Scientist: This site offers a strand's exposed backbone beside a hydrophobic patch ringed with charges, so a binder has hydrogen bonds, shape and charge to match at once. The target is a fluoroacetyl-CoA-specific thioesterase-like domain-containing protein from Bacillota.

Its sequence is: MELKTIRIQRVVEQQNLASVMKSGSLDVLATPQMIAWMEEAACLCLDLDQGKTSVGISMNVSHDMASPLGQTITIEAKMVHVEGRKIDYEVQAFQDGKSIGKGVHSRFVVDAQKFMDKTYKK

The starting minibinder, our first baseline, is: MAEIEIRTKIGKYSATQYARLENGKFKAPIEVPKGQEEDLKELKKLDVSKIKTERELVKAFSKKFREAVKEVEAS

Co-folded model of the target and the binder:
């Protein structure tokens, strides 16, 4: 499997605010939204065969700087280890070249139908 | 600043694509390491004119990169 690093940009919009997502009371970028963008970048690293997907199994990050409405955020996911079906990442987010949060993330590659069948069956 | 940056590596070969969405179309130049320009020249011919999404871009770049590396290893 090739090792990829993905950097993407997202702009903080109303729906991304902690006050709107109910993850806080302030009009700043919600921590769960930063985390969701980190997961999105991690997913973009993967070009999987038909019928395969990945699922997140852990996310351990800090959110170190607040970001206002309208701020452009750069999100980076770097594949650092692949072992069988497990993929480990370093993830980080930036604004204006400054780190706003970072940590580690892991995903498993799974058969999508089998995973859904197991989840929805008893 | 690039809108999306894609770095990929297989063995000793690597490439980076710097893509920006301008007027609904990607401009996506590709850089390769010194000494790999001839080996990876077909990669730099990747046509992104019909690509609309970040996922499509990464998929097309990754596929072209794997094909280029496979061709070099076969020669």
């Amino acid at each position: 499997m090739e090792l990829k690093t993905i950097r993407i940009q997202r702009v903080v919009e109303q729906q991304n605010l902690a006050s709107v997502m109910k993850s806080g009371s302030l009009d700043v970028l919600a921590t769960p939204q930063m985390i969701a963008w980190m997961e999105e970048a991690a997913c973009l690293c993967l070009d999987l065969d038909q019928g395969k997907t990945s699922v997140g199994i852990s996310m351990n990050v800090s959110h170190d700087m607040a970001s206002p409405l309208g701020q452009t955020i750069t999100i980076e996911a770097k594949m650092v280890h692949v072992e069988g079906r497990k993929i480990d990442y370093e993830v980080q987010a930036f604004q204006d070249g400054k780190s706003i949060g970072k940590g580690v993330h892991s995903r498993f590659v799974v058969d999508a139908q089998k995973f859904m069948d197991k989840t929805y069956k008893k | 600043m690039a809108e999306i940056e894609i770095r990929t590596k297989i063995g000793k070969y690597s490439a980076t694509q710097y893509a920006r969405l301008e007027n609904g179309k990607f401009k996506a130049p590709i850089e390769v390491p010194k000494g790999q320009e001839e080996d990876l020249k077909e990669l730099k011919k990747l046509d992104v004119s019909k690509i609309k999404t970040e996922r499509e871009l990464v998929k097309a770049f990754s596929k072209k990169f794997r094909e280029a590396v496979k061709e070099v290893e076969a020669s």

Colleague: All structures and binding effects here come from computation, not measurement. The binder's first strand pairs with target Leu3, Thr5, Arg7 and Gln9, while its second helix covers target Ile6 and Leu44. I label every target residue as such; the rest are the binder's.

Scientist: Does the binder bind better with Ile10 to Lys, Arg55 to Met and Arg66 to Tyr?

Colleague: No, it is predicted to bind far worse, with no reliable placement. Tyrosine cannot replace Arg66's salt bridges to target Glu2 and Asp47, though the other substitutions may also contribute.

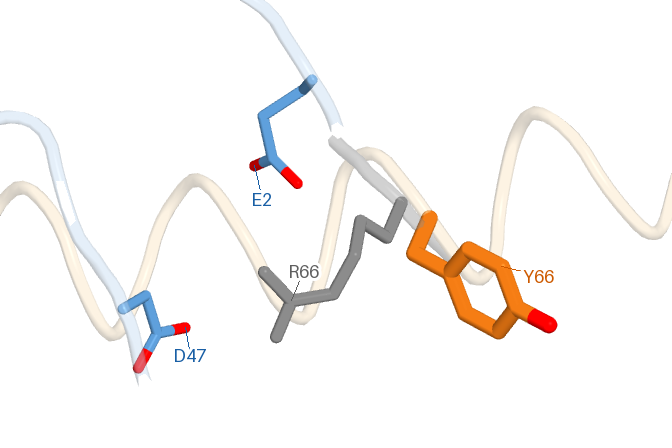
Arg66 (gray) to Tyr (orange), overlaid on the baseline pose, with target Glu2 and Asp47 (blue). Each close-up shows one of several predicted models, with close polar atoms joined by dashes; only those that persist from model to model count as bonds in the text.

Scientist: Should I expect Glu3 to Asp and Arg7 to Phe to leave binding intact, or change it?

Colleague: Expect a large change for the worse. Both original residues pair with the target's backbone, and no convincing complex remains. Aspartate's poor strand propensity is one possible cause.

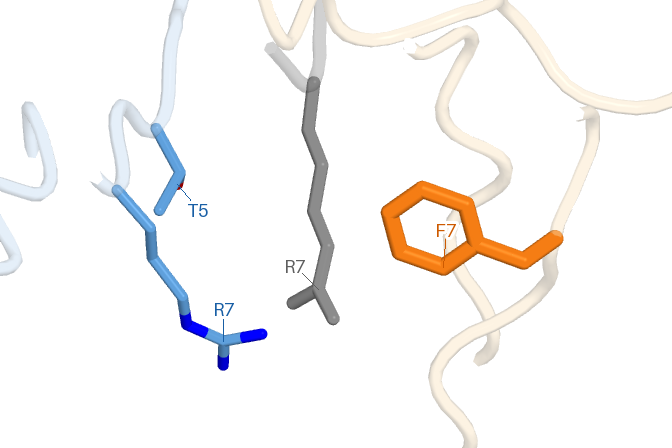
Arg7 to Phe on the baseline pose, with target Thr5 and Arg7.

Scientist: Does the design with Ile4 to Val, Arg7 to Gln and Ser62 to Tyr retain less affinity than the baseline?

Colleague: Yes, it retains less predicted affinity. Tyr62 hydrogen-bonds to target Leu44's backbone, replacing serine's bond to target Lys4, but Lys9 stops pairing with target Leu3. The bulky ring may pry that end loose.

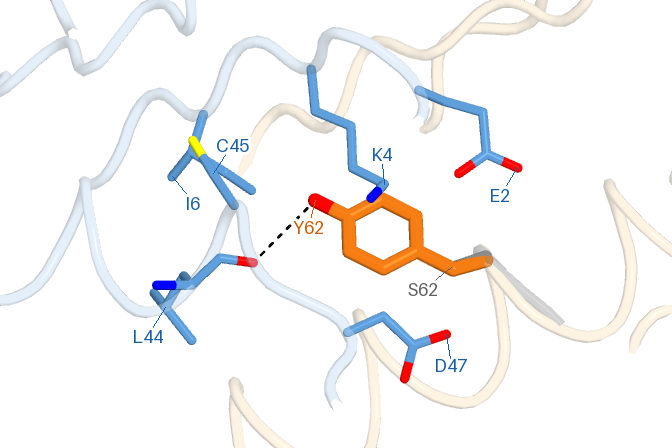
Ser62 to Tyr, with target Lys4, Leu44, Cys45 and Asp47.

Scientist: Does the design with Met1 to His, Ile4 to Tyr and Thr8 to Tyr outperform the baseline?

Colleague: No, it is predicted to underperform badly. Tyr4 and Tyr8 still touch target Ile8 and Lys4 respectively, but Ser62 loses its hydrogen bond to that lysine, perhaps through crowding.

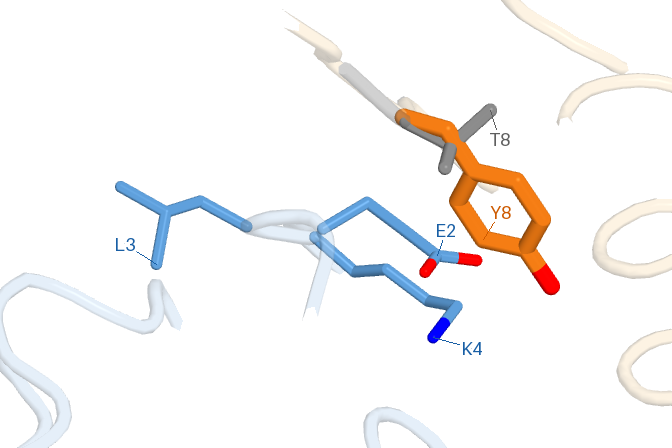
Thr8 to Tyr, with target Glu2, Leu3 and Lys4.

Scientist: Is binding better with Ile10 to Leu, Glu54 to Arg and Lys59 to Tyr?

Colleague: No, modelled binding is far worse, and the binder's position is uncertain. Glu54 forms a salt bridge with target Arg10, so reversing its charge plausibly turns attraction into repulsion.

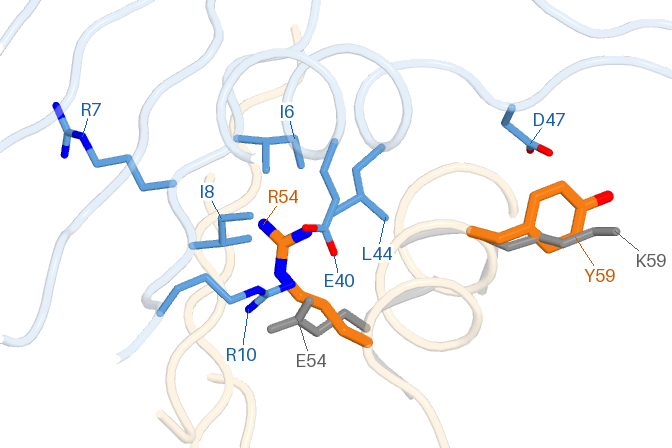
Glu54 to Arg and Lys59 to Tyr on the baseline pose, with target Arg10, Glu40, Leu44 and Asp47.

Scientist: Should Ile6 to Leu and Arg55 to Met leave binding intact, or change it?

Colleague: They are predicted to change it, much for the worse. Met55 still touches target Leu44. Leu6 keeps target Ile6 and reaches target Lys4, which Val58 no longer contacts. Losing isoleucine's strand-friendly branching or arginine's polar tip could be responsible.

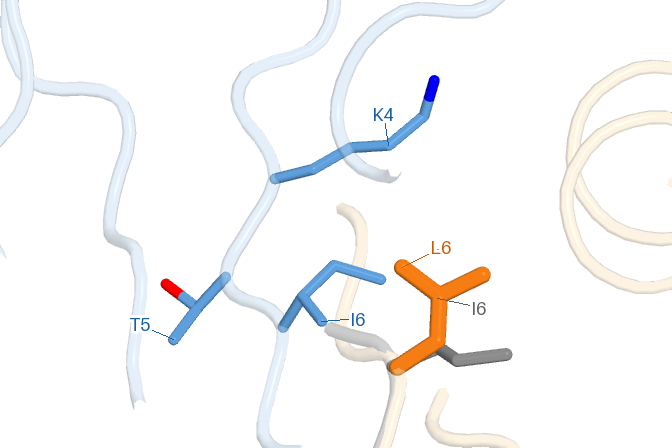
Ile6 to Leu, with target Lys4, Thr5 and Ile6.

Scientist: Does the binder retain less affinity with Ile10 to Lys, Asp39 to Ser and Lys44 to Glu?

Colleague: Yes, far less is predicted, with no dependable docking. Of the original three, only Ile10 steadily touches the target, at its Glu2. A complementary charge may be no substitute for that packing, though the other substitutions could affect the fold.

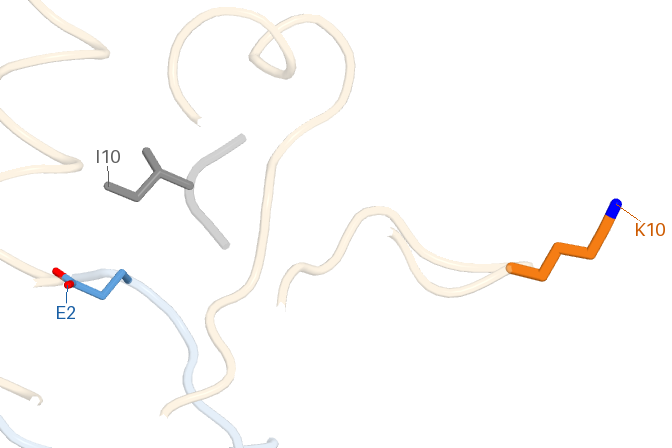
Ile10 to Lys on the baseline pose, with target Glu2.

Scientist: Does the design with Glu5 to Asp, Ile6 to Phe and Arg7 to Lys outperform the baseline?

Colleague: No, it underperforms in the predictions. Backbone pairing survives and Phe6 still meets target Ile6, but Asp5 loses the packing and salt bridge with target Arg7, probably because it is too short.

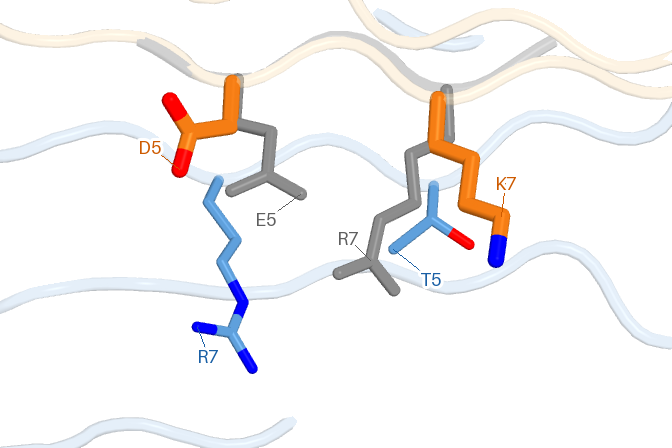
Glu5 to Asp and Arg7 to Lys, with target Thr5 and Arg7.

Scientist: Does it bind better with Arg7 to Tyr and Lys59 to Arg?

Colleague: No, computed binding is far worse, without a trustworthy pose. Lys59 only grazes target Asp47, and replacing binder Arg7 should ease repulsion from target Arg7, so the contacts don't explain this.

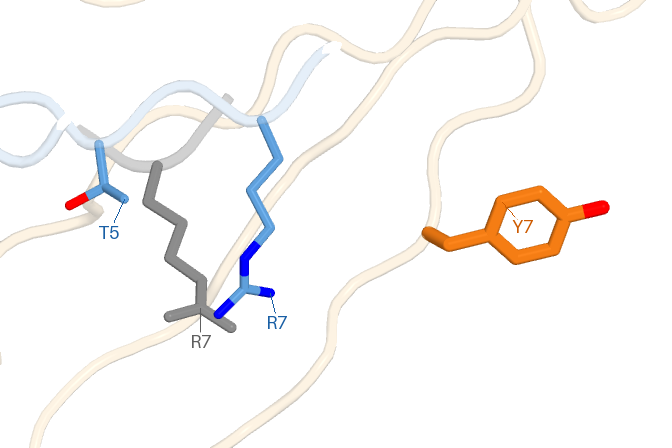
Arg7 to Tyr on the baseline pose, with target Thr5 and Arg7.

Scientist: Should I expect Ala2 to Lys and Phe26 to Tyr to preserve binding, or change it?

Colleague: Expect a change for the better, and this becomes the baseline. Ala2 brushes target Gln9, whereas Lys2 sits near the similarly charged target Arg10. Position 26 makes no lasting contact, so the gain is unexplained.

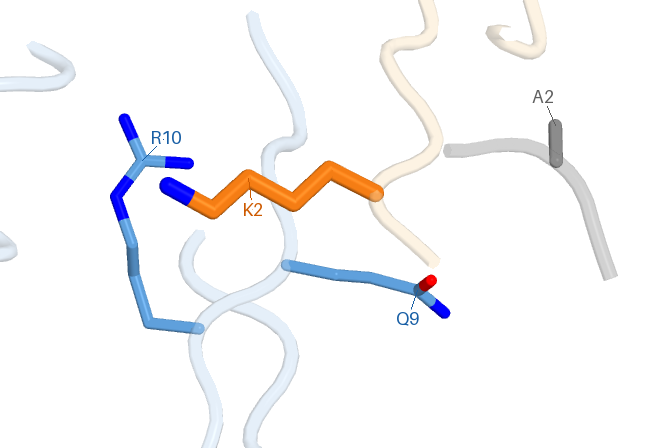
Ala2 to Lys, with the earlier binder overlaid on the new pose, beside target Gln9 and Arg10.

Scientist: Does it retain less affinity with Ile10 to Leu, Leu21 to Phe and Gly35 to Ser?

Colleague: No, it is predicted to hold more, and all three carry forward. Leu10 keeps the packing against target Glu2, and Ser62 gains contact with target Asp47. Positions 21 and 35 lack steady target contacts, so any contribution is presumably indirect. Leu10 now looks an unlikely culprit in the earlier design that reversed Glu54's charge.

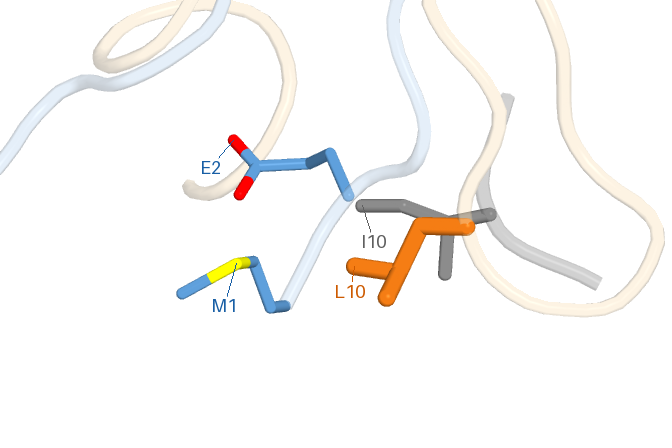
Ile10 to Leu, with target Met1 and Glu2.

Scientist: Does the design with Glu54 to Val, Val58 to Gln and Arg66 to His outperform this baseline?

Colleague: No, it falls far short in modelled binding. Gln58 hydrogen-bonds to the backbone of target Leu44, Cys45 and Leu46, but the salt bridges to target Arg10, Glu2 and Asp47 disappear. The new bonds apparently cannot compensate.

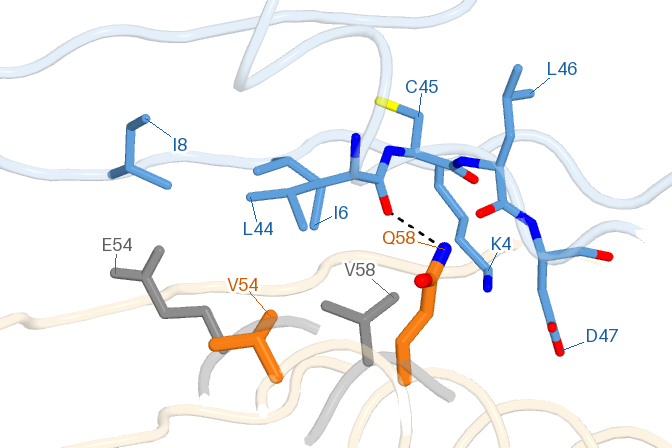
Val58 to Gln and Glu54 to Val, with target Ile6, Leu44, Cys45, Leu46 and Asp47.

Scientist: Is binding better with Glu5 to Arg, Arg7 to Tyr and Glu54 to Asp?

Colleague: No, it is predicted to be far worse, with no settled arrangement. Arg5 would face target Arg7, Tyr7 cannot keep this baseline's salt bridge to target Glu76, and Asp54 may not reach target Arg10.

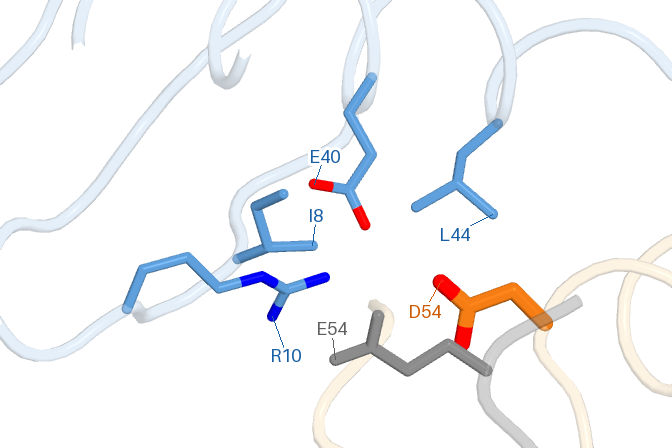
Glu54 to Asp on the baseline pose, with target Ile8, Arg10, Glu40 and Leu44.

Scientist: Should Glu3 to Asp, Glu54 to Met and Phe65 to Ala leave binding intact, or change it?

Colleague: Expect it to worsen greatly. The binder shifts, and these positions let go of target Gln9, Arg10 and Glu2 respectively. Ile4 also leaves target Ile8, suggesting that several anchors fail together.

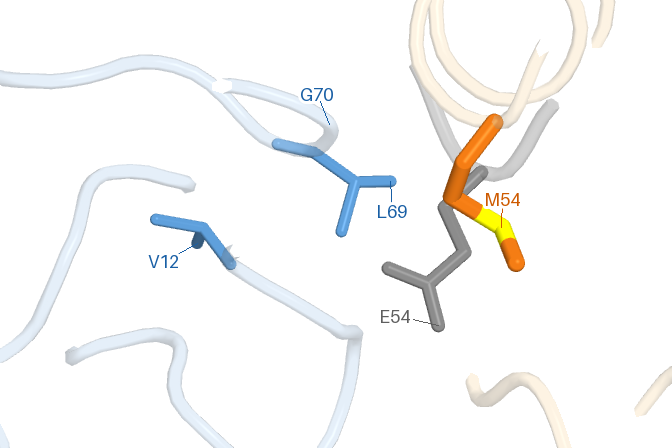
Glu54 to Met, with the earlier binder overlaid on the new pose, beside target Val12, Leu69 and Gly70.

Scientist: Does it retain less affinity with Met1 to Gly, Gln17 to Ile and Gln36 to Leu?

Colleague: No, it holds more predicted affinity and becomes the baseline. Where Met1 only skims target Gln9, Gly1 pairs with its backbone, and Ile4 gains contact with target Ile6. Extended pairing may help, as might Ile17 and Leu36, which lack steady target contacts but suit their strand and helix respectively.

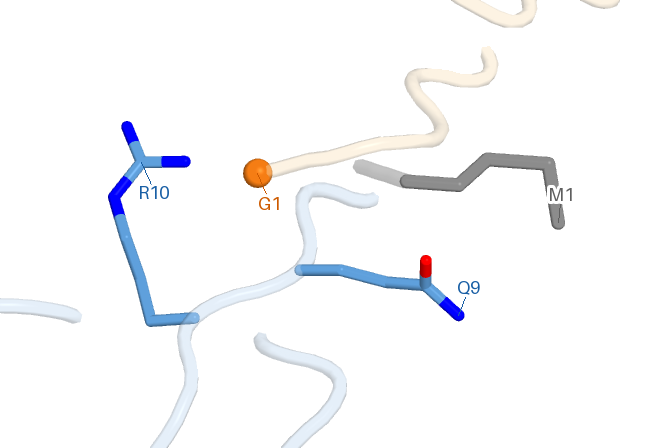
Met1 to Gly, with the earlier binder overlaid on the new pose, beside target Gln9 and Arg10.

Scientist: Does the design with Ile6 to Val, Val58 to Phe and Arg66 to Lys outperform that?

Colleague: No, it is predicted to underperform by a wide margin. Phe58 reaches target Ile8 while Ile4 loses target Ile6 and Ile8, as though the ring displaces the strand. Glu3 stops pairing with target Gln9, and Lys66 keeps the salt bridge to target Asp47 only.

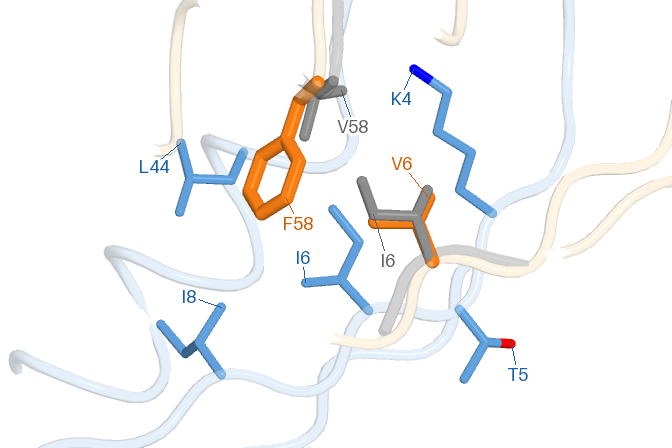
Val58 to Phe and Ile6 to Val, with target Lys4, Ile6, Ile8 and Leu44.

Scientist: Does it bind better with Glu54 to Gln and Arg66 to Lys?

Colleague: No, computed binding is worse. Gln54 reduces the salt bridge with target Arg10 to a hydrogen bond, and Lys66 bridges neither target Glu2 nor target Asp47. Arginine's broad guanidinium group probably spans those acids better.

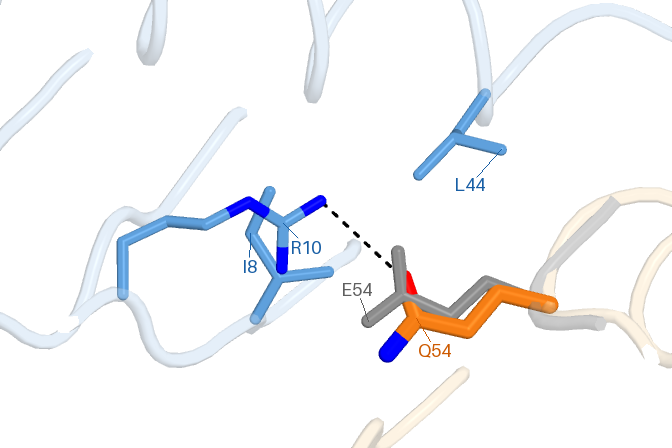
Glu54 to Gln, with target Ile8, Arg10 and Leu44.

Scientist: Which design is best overall?

Colleague: The one carrying Gly1, Lys2, Leu10, Ile17, Phe21, Tyr26, Ser35 and Leu36. It is predicted to bind far better than the start, with a confidently modelled interface.

Its sequence is: GKEIEIRTKLGKYSATIYARFENGKYKAPIEVPKSLEEDLKELKKLDVSKIKTERELVKAFSKKFREAVKEVEAS

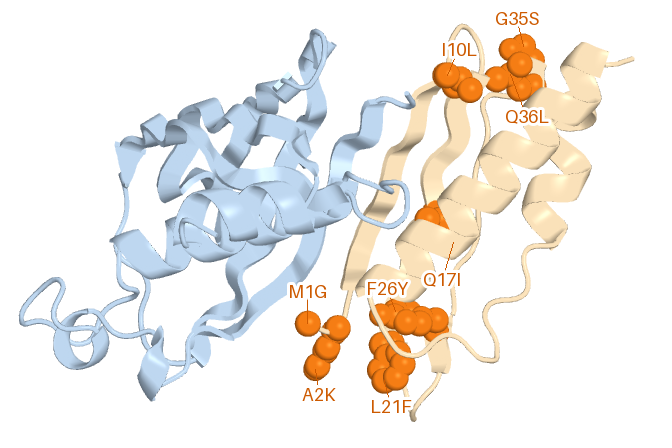
The final complex, with the target pale blue, the binder pale orange and substituted side chains as orange spheres.

Scientist: What does this target want from a binder?

Colleague: The predictions favor a strand pairing through positions 1, 3, 5, 7 and 9, with Glu5 facing target Arg7. They favor aliphatic Ile4, Ile6 and Val58 over the hydrophobic patch, Leu10 and Phe65 against target Glu2, Arg55 on target Leu44, and a small, polar Ser62 beside target Lys4. At the edges, they favor Glu54 bridging to target Arg10 and Arg66 spanning target Glu2 and Asp47.

Because substitutions come in groups, individual blame is an inference. Still, the predictions disfavor designs with aromatic rings at positions 4, 6, 7, 8, 58 or 62, aspartate at 3 or 5, lysine at 10, or weakened salt bridges at 54 and 66.